The target is urease subunit gamma, from bacteria.

Target sequence: MILNPIEKEKLFLFMAGELAKQRKEKGLKLNYPEAAAILSCFILEGAREGKSVATLMKEGKHVLTADDVMEGIPEMLDHIQVEATFPDGTKLVTIHDPIQ

Starting nanobody, numbered sequentially along its chain: QVQLVESGGGSVQAGGSLRLSCAASGRTSGIDAMAWFRQAPGKERENVAVILWSGKPIYYAESVKGRFTISRDNAKNTVYLQMNSLKPEDTAVYYCAAFEIVLSGEEGLGLYEYWGQGTQVTVSS

In silico complex, binder last:
Amino acid sequence: MILNPIEKEKLFLFMAGELAKQRKEKGLKLNYPEAAAILSCFILEGAREGKSVATLMKEGKHVLTADDVMEGIPEMLDHIQVEATFPDGTKLVTIHDPIQ
Amino acid sequence: QVQLVESGGGSVQAGGSLRLSCAASGRTSGIDAMAWFRQAPGKERENVAVILWSGKPIYYAESVKGRFTISRDNAKNTVYLQMNSLKPEDTAVYYCAAFEIVLSGEEGLGLYEYWGQGTQVTVSS
Repeated sequence: MILNPIEKEKLFLFMAGELAKQRKEKGLKLNYPEAAAILSCFILEGAREGKSVATLMKEGKHVLTADDVMEGIPEMLDHIQVEATFPDGTKLVTIHDPIQ
Repeated sequence: QVQLVESGGGSVQAGGSLRLSCAASGRTSGIDAMAWFRQAPGKERENVAVILWSGKPIYYAESVKGRFTISRDNAKNTVYLQMNSLKPEDTAVYYCAAFEIVLSGEEGLGLYEYWGQGTQVTVSS
């Protein structure tokens, strides 16, 4: 028995994001997949809460700072793009330069 | 290399309670999360609840919120599903799963999955 592709995409990203949050709270520098997972989860959860795309794009730039991540990660993660489900439908959210 | 042994399934009247257990053994040091899934006859498998190895619950299906509680016993490497206020709709085979999440460089995003054999829960009217 294994996770199907839809389950893997949804559940794996959610678990990875929660683990990365725990590592950040312990003061560990995040690698690229961890940073991407946290940002993606922020967008997905914010959309479920009914935040607008504009709000998510603005607030998403304040989720992680350069001090939260390993050297070079801000430059490597020059944007994050997530298709998220809002109360009024599915929309694409893109955050440019999310790590300041 | 992780073995999962489920227990606690059975038959119960609507409104009753059951507690499922999932004991993990083998190389458990790599486990990052555990979960319960269920599959009713003729339906797609449903994620019921997820808990991080730290003991933090992070997900419940909407259909079970307020009735089911996932928890972990650190000393026994065991995860539980306390099922209260059971309904006939909760009738399913319940599966325990454990996940090892690998976040690394180039192709390094990895997921190792371990599954129990399943335990039947039957809720009668």

The structures here are computed, and every effect on binding is a prediction rather than a measurement.

## Step 1: Across CDR1, CDR2 and CDR3

Q: What do D32A, V50W and E113N do to the starting nanobody?

A: Together they are expected to hurt binding. Originally, D32 rests against target L19, V50 against target L11 and M15, and E113 lies along target I2 and L3, hydrogen-bonding to the L3 backbone. The variant has no reliable pose. Tryptophan may be too bulky for valine's space, but any of the three could be responsible.

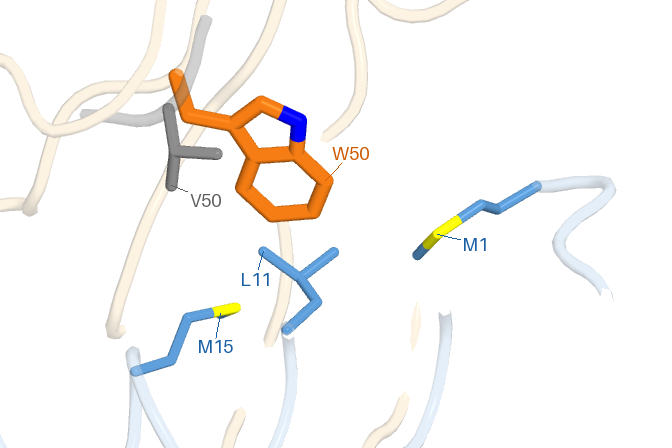
V50W near target M1, L11 and M15, with the old side chain gray, the new one orange and target residues blue. Here and below, any dashes link polar atoms that lie close in one sampled model; the text goes by what most predictions agree on, which may be fewer bonds.

## Step 2: The end of CDR3

Q: How does the nanobody fare with L109R, Y112I and E113D?

A: Predicted binding stays about level, so the start remains the running best. R109 keeps leucine's contact with target F12 and adds a salt bridge to target E9. The shorter D113 gives up target I2 and L3 for a salt bridge to target K8. Position 112 has no consistent partner either way. Contacts elsewhere come and go, and the gains and losses may cancel.

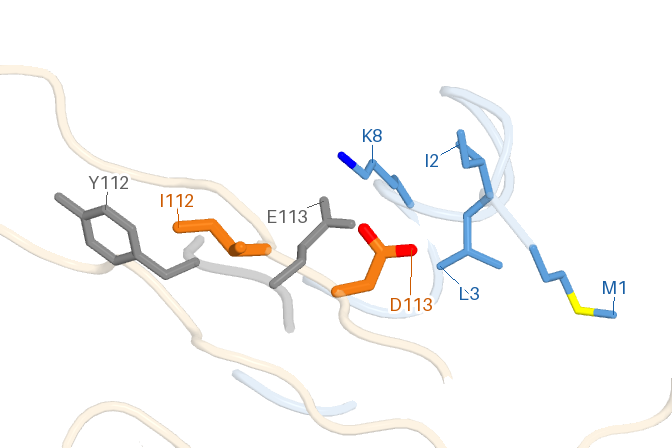
E113D and Y112I with target M1, I2, L3 and K8.

## Step 3: A hydroxyl at 99

Q: What happens with F99Y in CDR3?

A: This is expected to hurt. F99 sits among target L3, L11 and M15, all nonpolar, and with tyrosine the complex cannot be placed with confidence. The added hydroxyl probably lacks either room or a hydrogen-bonding partner in that greasy patch.

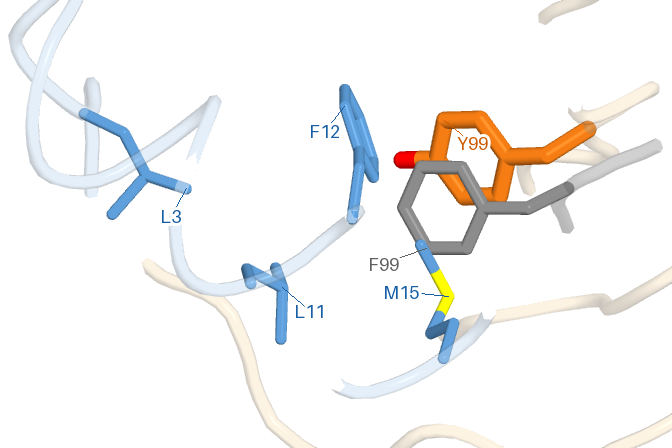
F99Y beside target L3, L11, F12 and M15.

## Step 4: Histidine at 56

Q: Does K56H in CDR2 matter?

A: It is predicted to make little difference and is not kept. The lysine's salt bridge to target E18 disappears, and histidine finds no lasting contact, while binder I101 picks up target A16. That salt bridge appears dispensable.

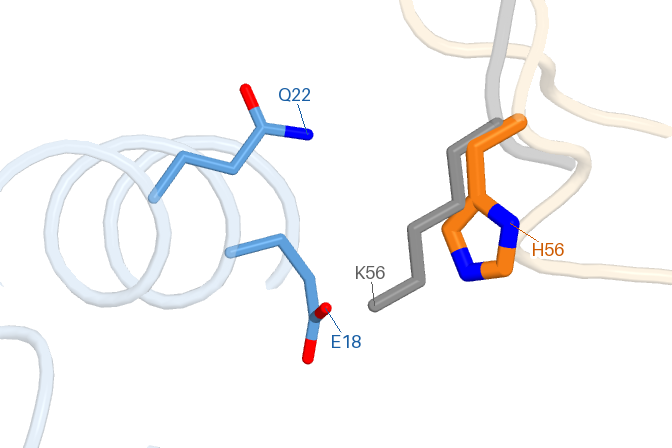
K56H with target E18 and Q22.

## Step 5: Histidine at 54

Q: And S54H, in the same loop?

A: Binding is expected to suffer. S54 hydrogen-bonds to target Q22, whereas the histidine variant yields no trustworthy binding geometry. Histidine can form hydrogen bonds too, but its ring may not fit where serine's small hydroxyl does.

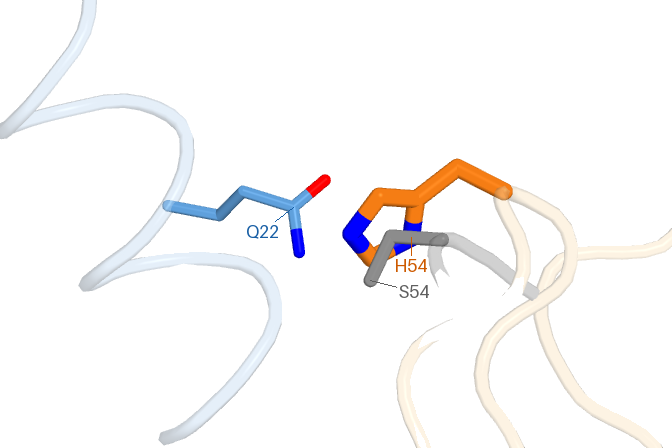
S54H next to target Q22.

## Step 6: Positions 101 and 109

Q: What comes of pairing I101P with L109I in CDR3?

A: The pair is expected to hurt. I101 nestles against target F12, M15 and L19, and L109 also touches F12. With both replaced, the pose becomes uncertain. Proline restricts the backbone and isoleucine branches closer to it than leucine does, so either could disturb the loop.

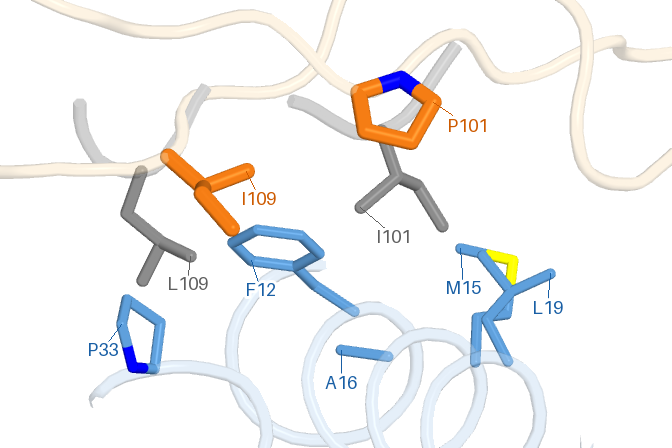
I101P and L109I laid onto the earlier design's pose, with target F12, M15, A16, L19 and P33.

## Step 7: Resizing CDR3 side chains

Q: What about F99T, I101V and L109F together?

A: Predicted binding weakens, and no dependable pose emerges. The original residues cover a nonpolar stretch made of target L3, L11, F12, M15 and L19. Threonine and valine bring less hydrocarbon to it, and a bigger ring at 109 apparently does not compensate. Their separate effects are unresolved.

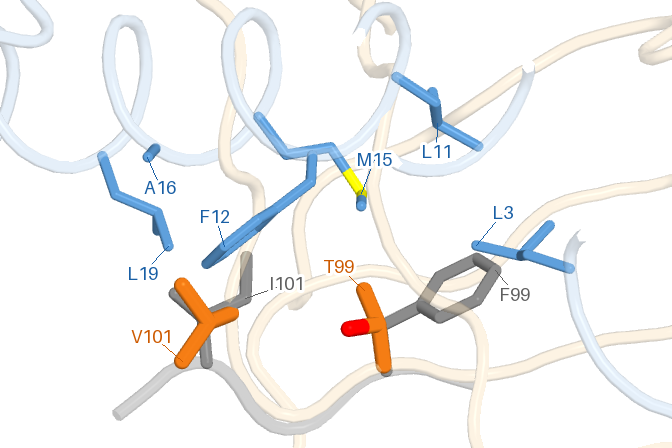
I101V and F99T laid onto the earlier design's pose, with target L3, L11, F12, M15, A16 and L19.

## Step 8: Proline at 101

Q: What does I101P do alone?

A: By itself it is expected to hurt, again leaving the docking uncertain. Proline probably cannot reproduce isoleucine's reach to target F12, M15 and L19, and it may bend CDR3. This substitution could be enough to account for step 6, so L109I remains unjudged.

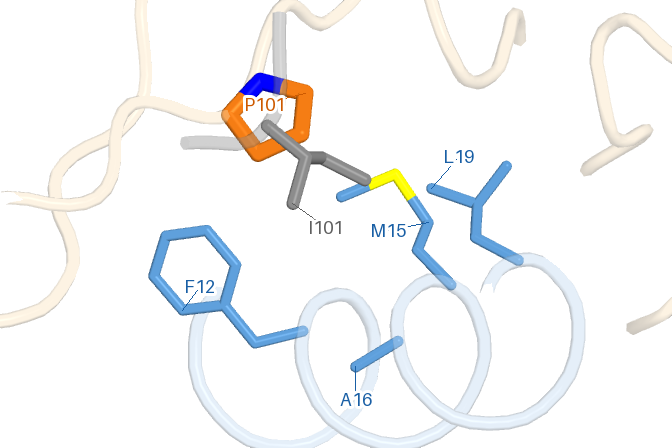
I101P with target F12, M15, A16 and L19.

## Step 9: Polarity in CDR3

Q: How does the combination of F99N, I101V and L111E fare?

A: It is expected to hurt binding, and the modelled complex is unreliable. Besides altering the nonpolar contacts at 99 and 101, it replaces L111, which lies against target K8 and F12. Glutamate could in principle pair with the lysine, but putting an amide and a charge onto largely oily surface is plausibly costly.

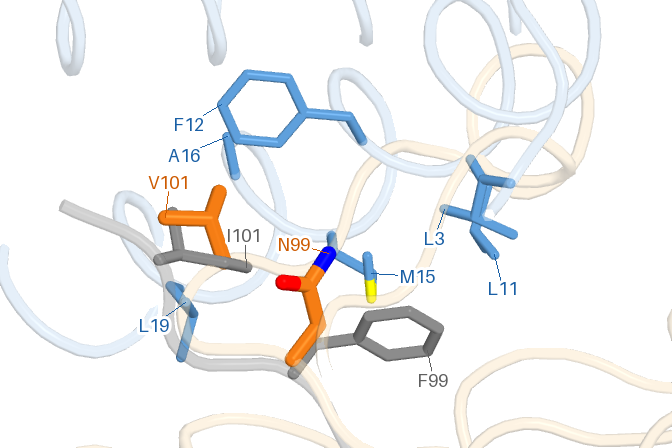
I101V and F99N laid onto the earlier design's pose, with target L3, L11, F12, M15, A16 and L19.

## Step 10: Arginine at 109

Q: What happens when L109R is the only substitution?

A: It is expected to help, and it becomes the running best. Arginine's long stem preserves the packing on target F12 while its charged tip pairs with target E9. Binder I101 and L103 gain contact with target A16, and L103 with F12, though framework F37 and W115 lose touch with target L11 and I2, respectively.

The benefit may come from the salt bridge, the resettled loop or both. In step 2, Y112I and E113D together seem to have offset it.

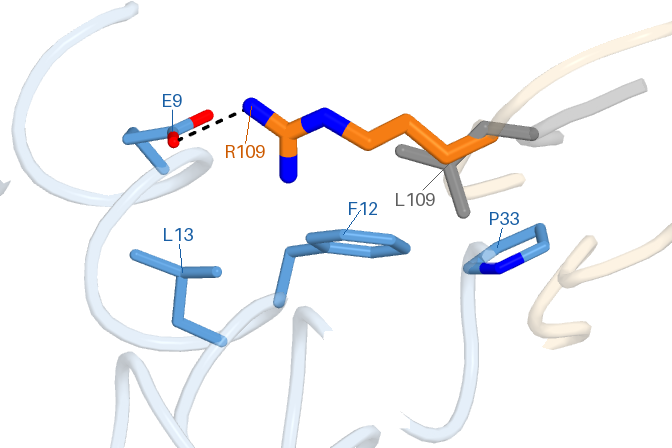
L109R among target E9, F12, L13 and P33.

## Step 11: Positions 52, 56 and 113

Q: What follows from adding L52S and K56H in CDR2, plus E113M in CDR3?

A: These are expected to hurt badly, and the variant lacks a credible pose. In the running best, L52 and K56 only graze the target around E18 and Q22. E113 does more, lying along target I2 and L3, hydrogen-bonding to the L3 backbone and pairing with target K8. Methionine has no charge to offer, which makes it a suspect, though not an isolated one.

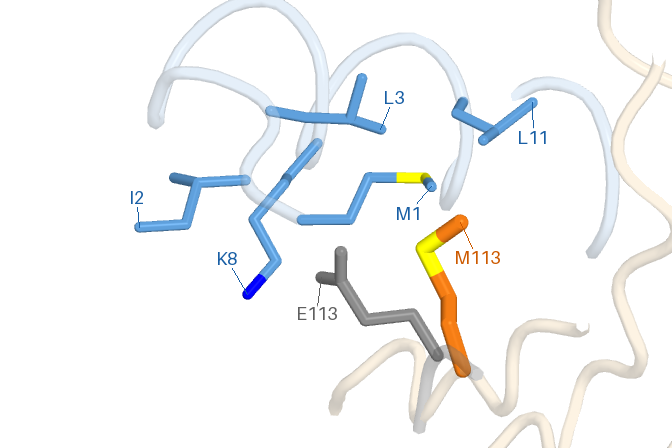
E113M with target M1, I2, L3, K8 and L11.

## Step 12: Positions 105 and 111

Q: What is the effect of G105D and L111M in CDR3?

A: The pair is expected to help, and both carry forward in a new running best. G105 only brushed target N31 and P33, whereas aspartate settles against N31. M111 retains leucine's backbone hydrogen bond to target K8 and its packing on K8 and F12, but drops target M15. A side chain at 105 may fill empty space, or flexible methionine may sit more comfortably.

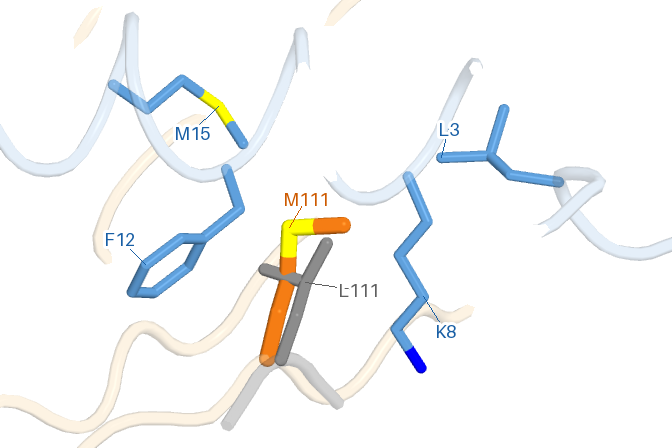
L111M near target L3, K8, F12 and M15.

## Step 13: Smaller residues along CDR3

Q: Where do F99L, L103G and E113N lead?

A: To a large predicted loss of binding, with no convincing pose. L103 spans target F12, A16, P33 and E34, and its backbone hydrogen-bonds to target N31. Glycine removes that side chain and may loosen the loop. Meanwhile, position 99 loses its ring beside target L3, L11 and M15, and 113 loses the charge facing target K8. All three could contribute.

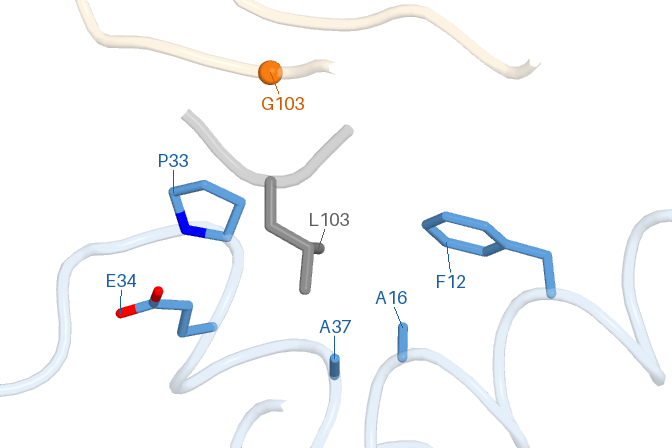
L103G laid onto the earlier design's pose, with target F12, A16, P33, E34 and A37.

## Step 14: The middle of CDR3

Q: What do V102I, D105L and R109N do together?

A: They are expected to help, and all three join the running best. L105 lies against target Y32, where aspartate touched N31. N109 keeps the contact with target F12 but gives up the E9 salt bridge, and position 102 only skims F12 before and after.

Leucine against an aromatic ring is a plausible source of the gain, although it is not tested alone. The salt bridge is apparently not essential in this setting.

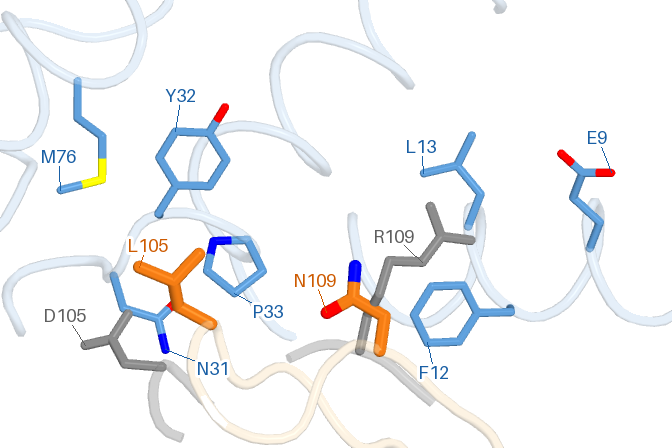
D105L and R109N with target E9, F12, L13, N31, Y32, P33 and M76.

## Step 15: Positions 101 and 110

Q: Do I101V and G110N in CDR3 change the picture?

A: Hardly: predicted binding is about the same, and neither is kept. Valine reaches target F12, M15 and L19 just as isoleucine does. G110 grazed target F12, and asparagine only grazes it and K8. Binder M111 gains target M15, while E113 loses its salt bridge to K8. Valine's fit here suggests that the other substitutions mattered more in steps 7 and 9.

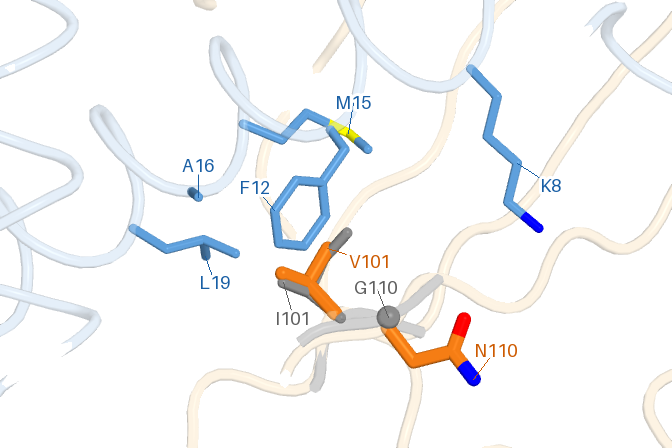
I101V and G110N with target K8, F12, M15, A16 and L19.

## Step 16: Tryptophan at 32

Q: What does D32W do in CDR1?

A: It is expected to hurt substantially. D32 touches target L19, so a hydrophobic replacement might seem suitable, yet the variant cannot be docked with any certainty. The ring may crowd the interface or reshape CDR1, though the contacts do not settle why.

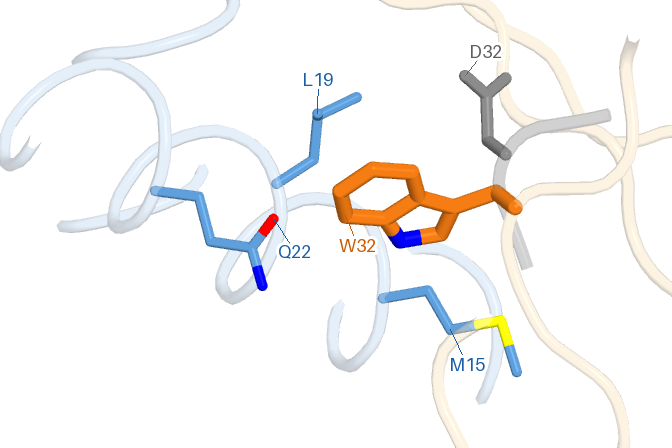
D32W beside target M15, L19 and Q22.

## Step 17: Positions 52 and 56

Q: How do L52P and K56R in CDR2 turn out?

A: They are expected to hurt sharply, leaving the pose in doubt. In the running best, L52 lies against target E18, L19 and Q22, while K56 has only glancing contact with E18, Q22 and E25. Arginine preserves the charge, so proline, which shortens the side chain and constrains the backbone, is the likelier cause.

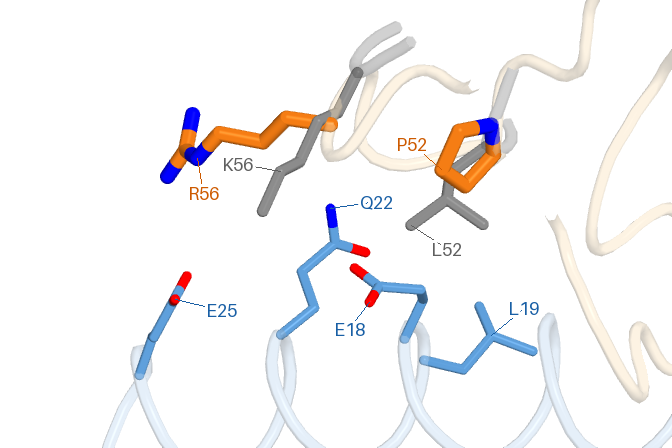
L52P and K56R laid onto the earlier design's pose, with target E18, L19, Q22 and E25.

## The overall best

The design from step 14 comes out on top, differing from the start by V102I, G105L, L109N and L111M, all in CDR3. It is predicted to bind far better than the starting nanobody, with moderate confidence in the modelled interface.

Final sequence: QVQLVESGGGSVQAGGSLRLSCAASGRTSGIDAMAWFRQAPGKERENVAVILWSGKPIYYAESVKGRFTISRDNAKNTVYLQMNSLKPEDTAVYYCAAFEIILSLEEGNGMYEYWGQGTQVTVSS

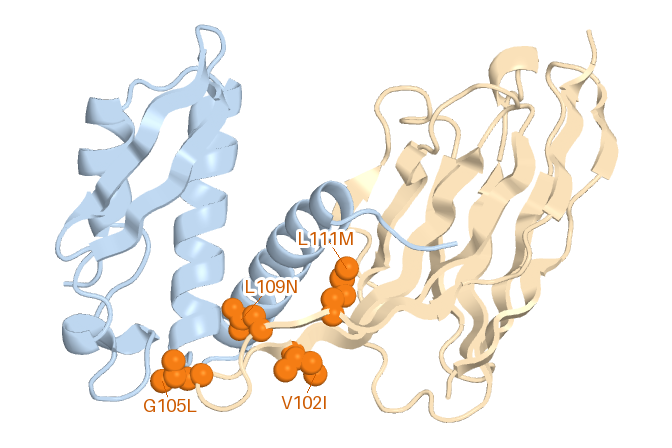
The whole final complex, with the target pale blue, the binder pale orange and side chains that differ from the start as orange spheres.

## What this target wants

The predictions favor nonpolar coverage of the target helix carrying L11, F12, M15 and L19. On the binder, that means phenylalanine at 99, isoleucine or valine at 101, and leucine at 103, with V50 and L52 continuing along the helix. The best design also sets L105 against target Y32 and M111 against target K8 and F12. Position 109 is more permissive, since leucine, arginine and asparagine all maintain contact with F12.

Polar contacts complete the modelled interface. A small serine at 54 suits target Q22. At the target's N-terminus, framework R45 and W115 and CDR3's E113 hydrogen-bond to the backbone, with R45 and E113 also pairing with target E7 and K8. The salt bridges from binder positions 56 and 109 appear optional.

The predictions argue against tryptophan at 32, histidine at 54, tyrosine at 99 and proline at 101, each unfavorable alone. Bulk at 50, serine or proline at 52, smaller residues at 99, glycine at 103, glutamate at 111 and loss of the acid at 113 also look risky, though they appear only in combinations. What the predictions favor is keeping the nonpolar core intact and refining CDR3 around it.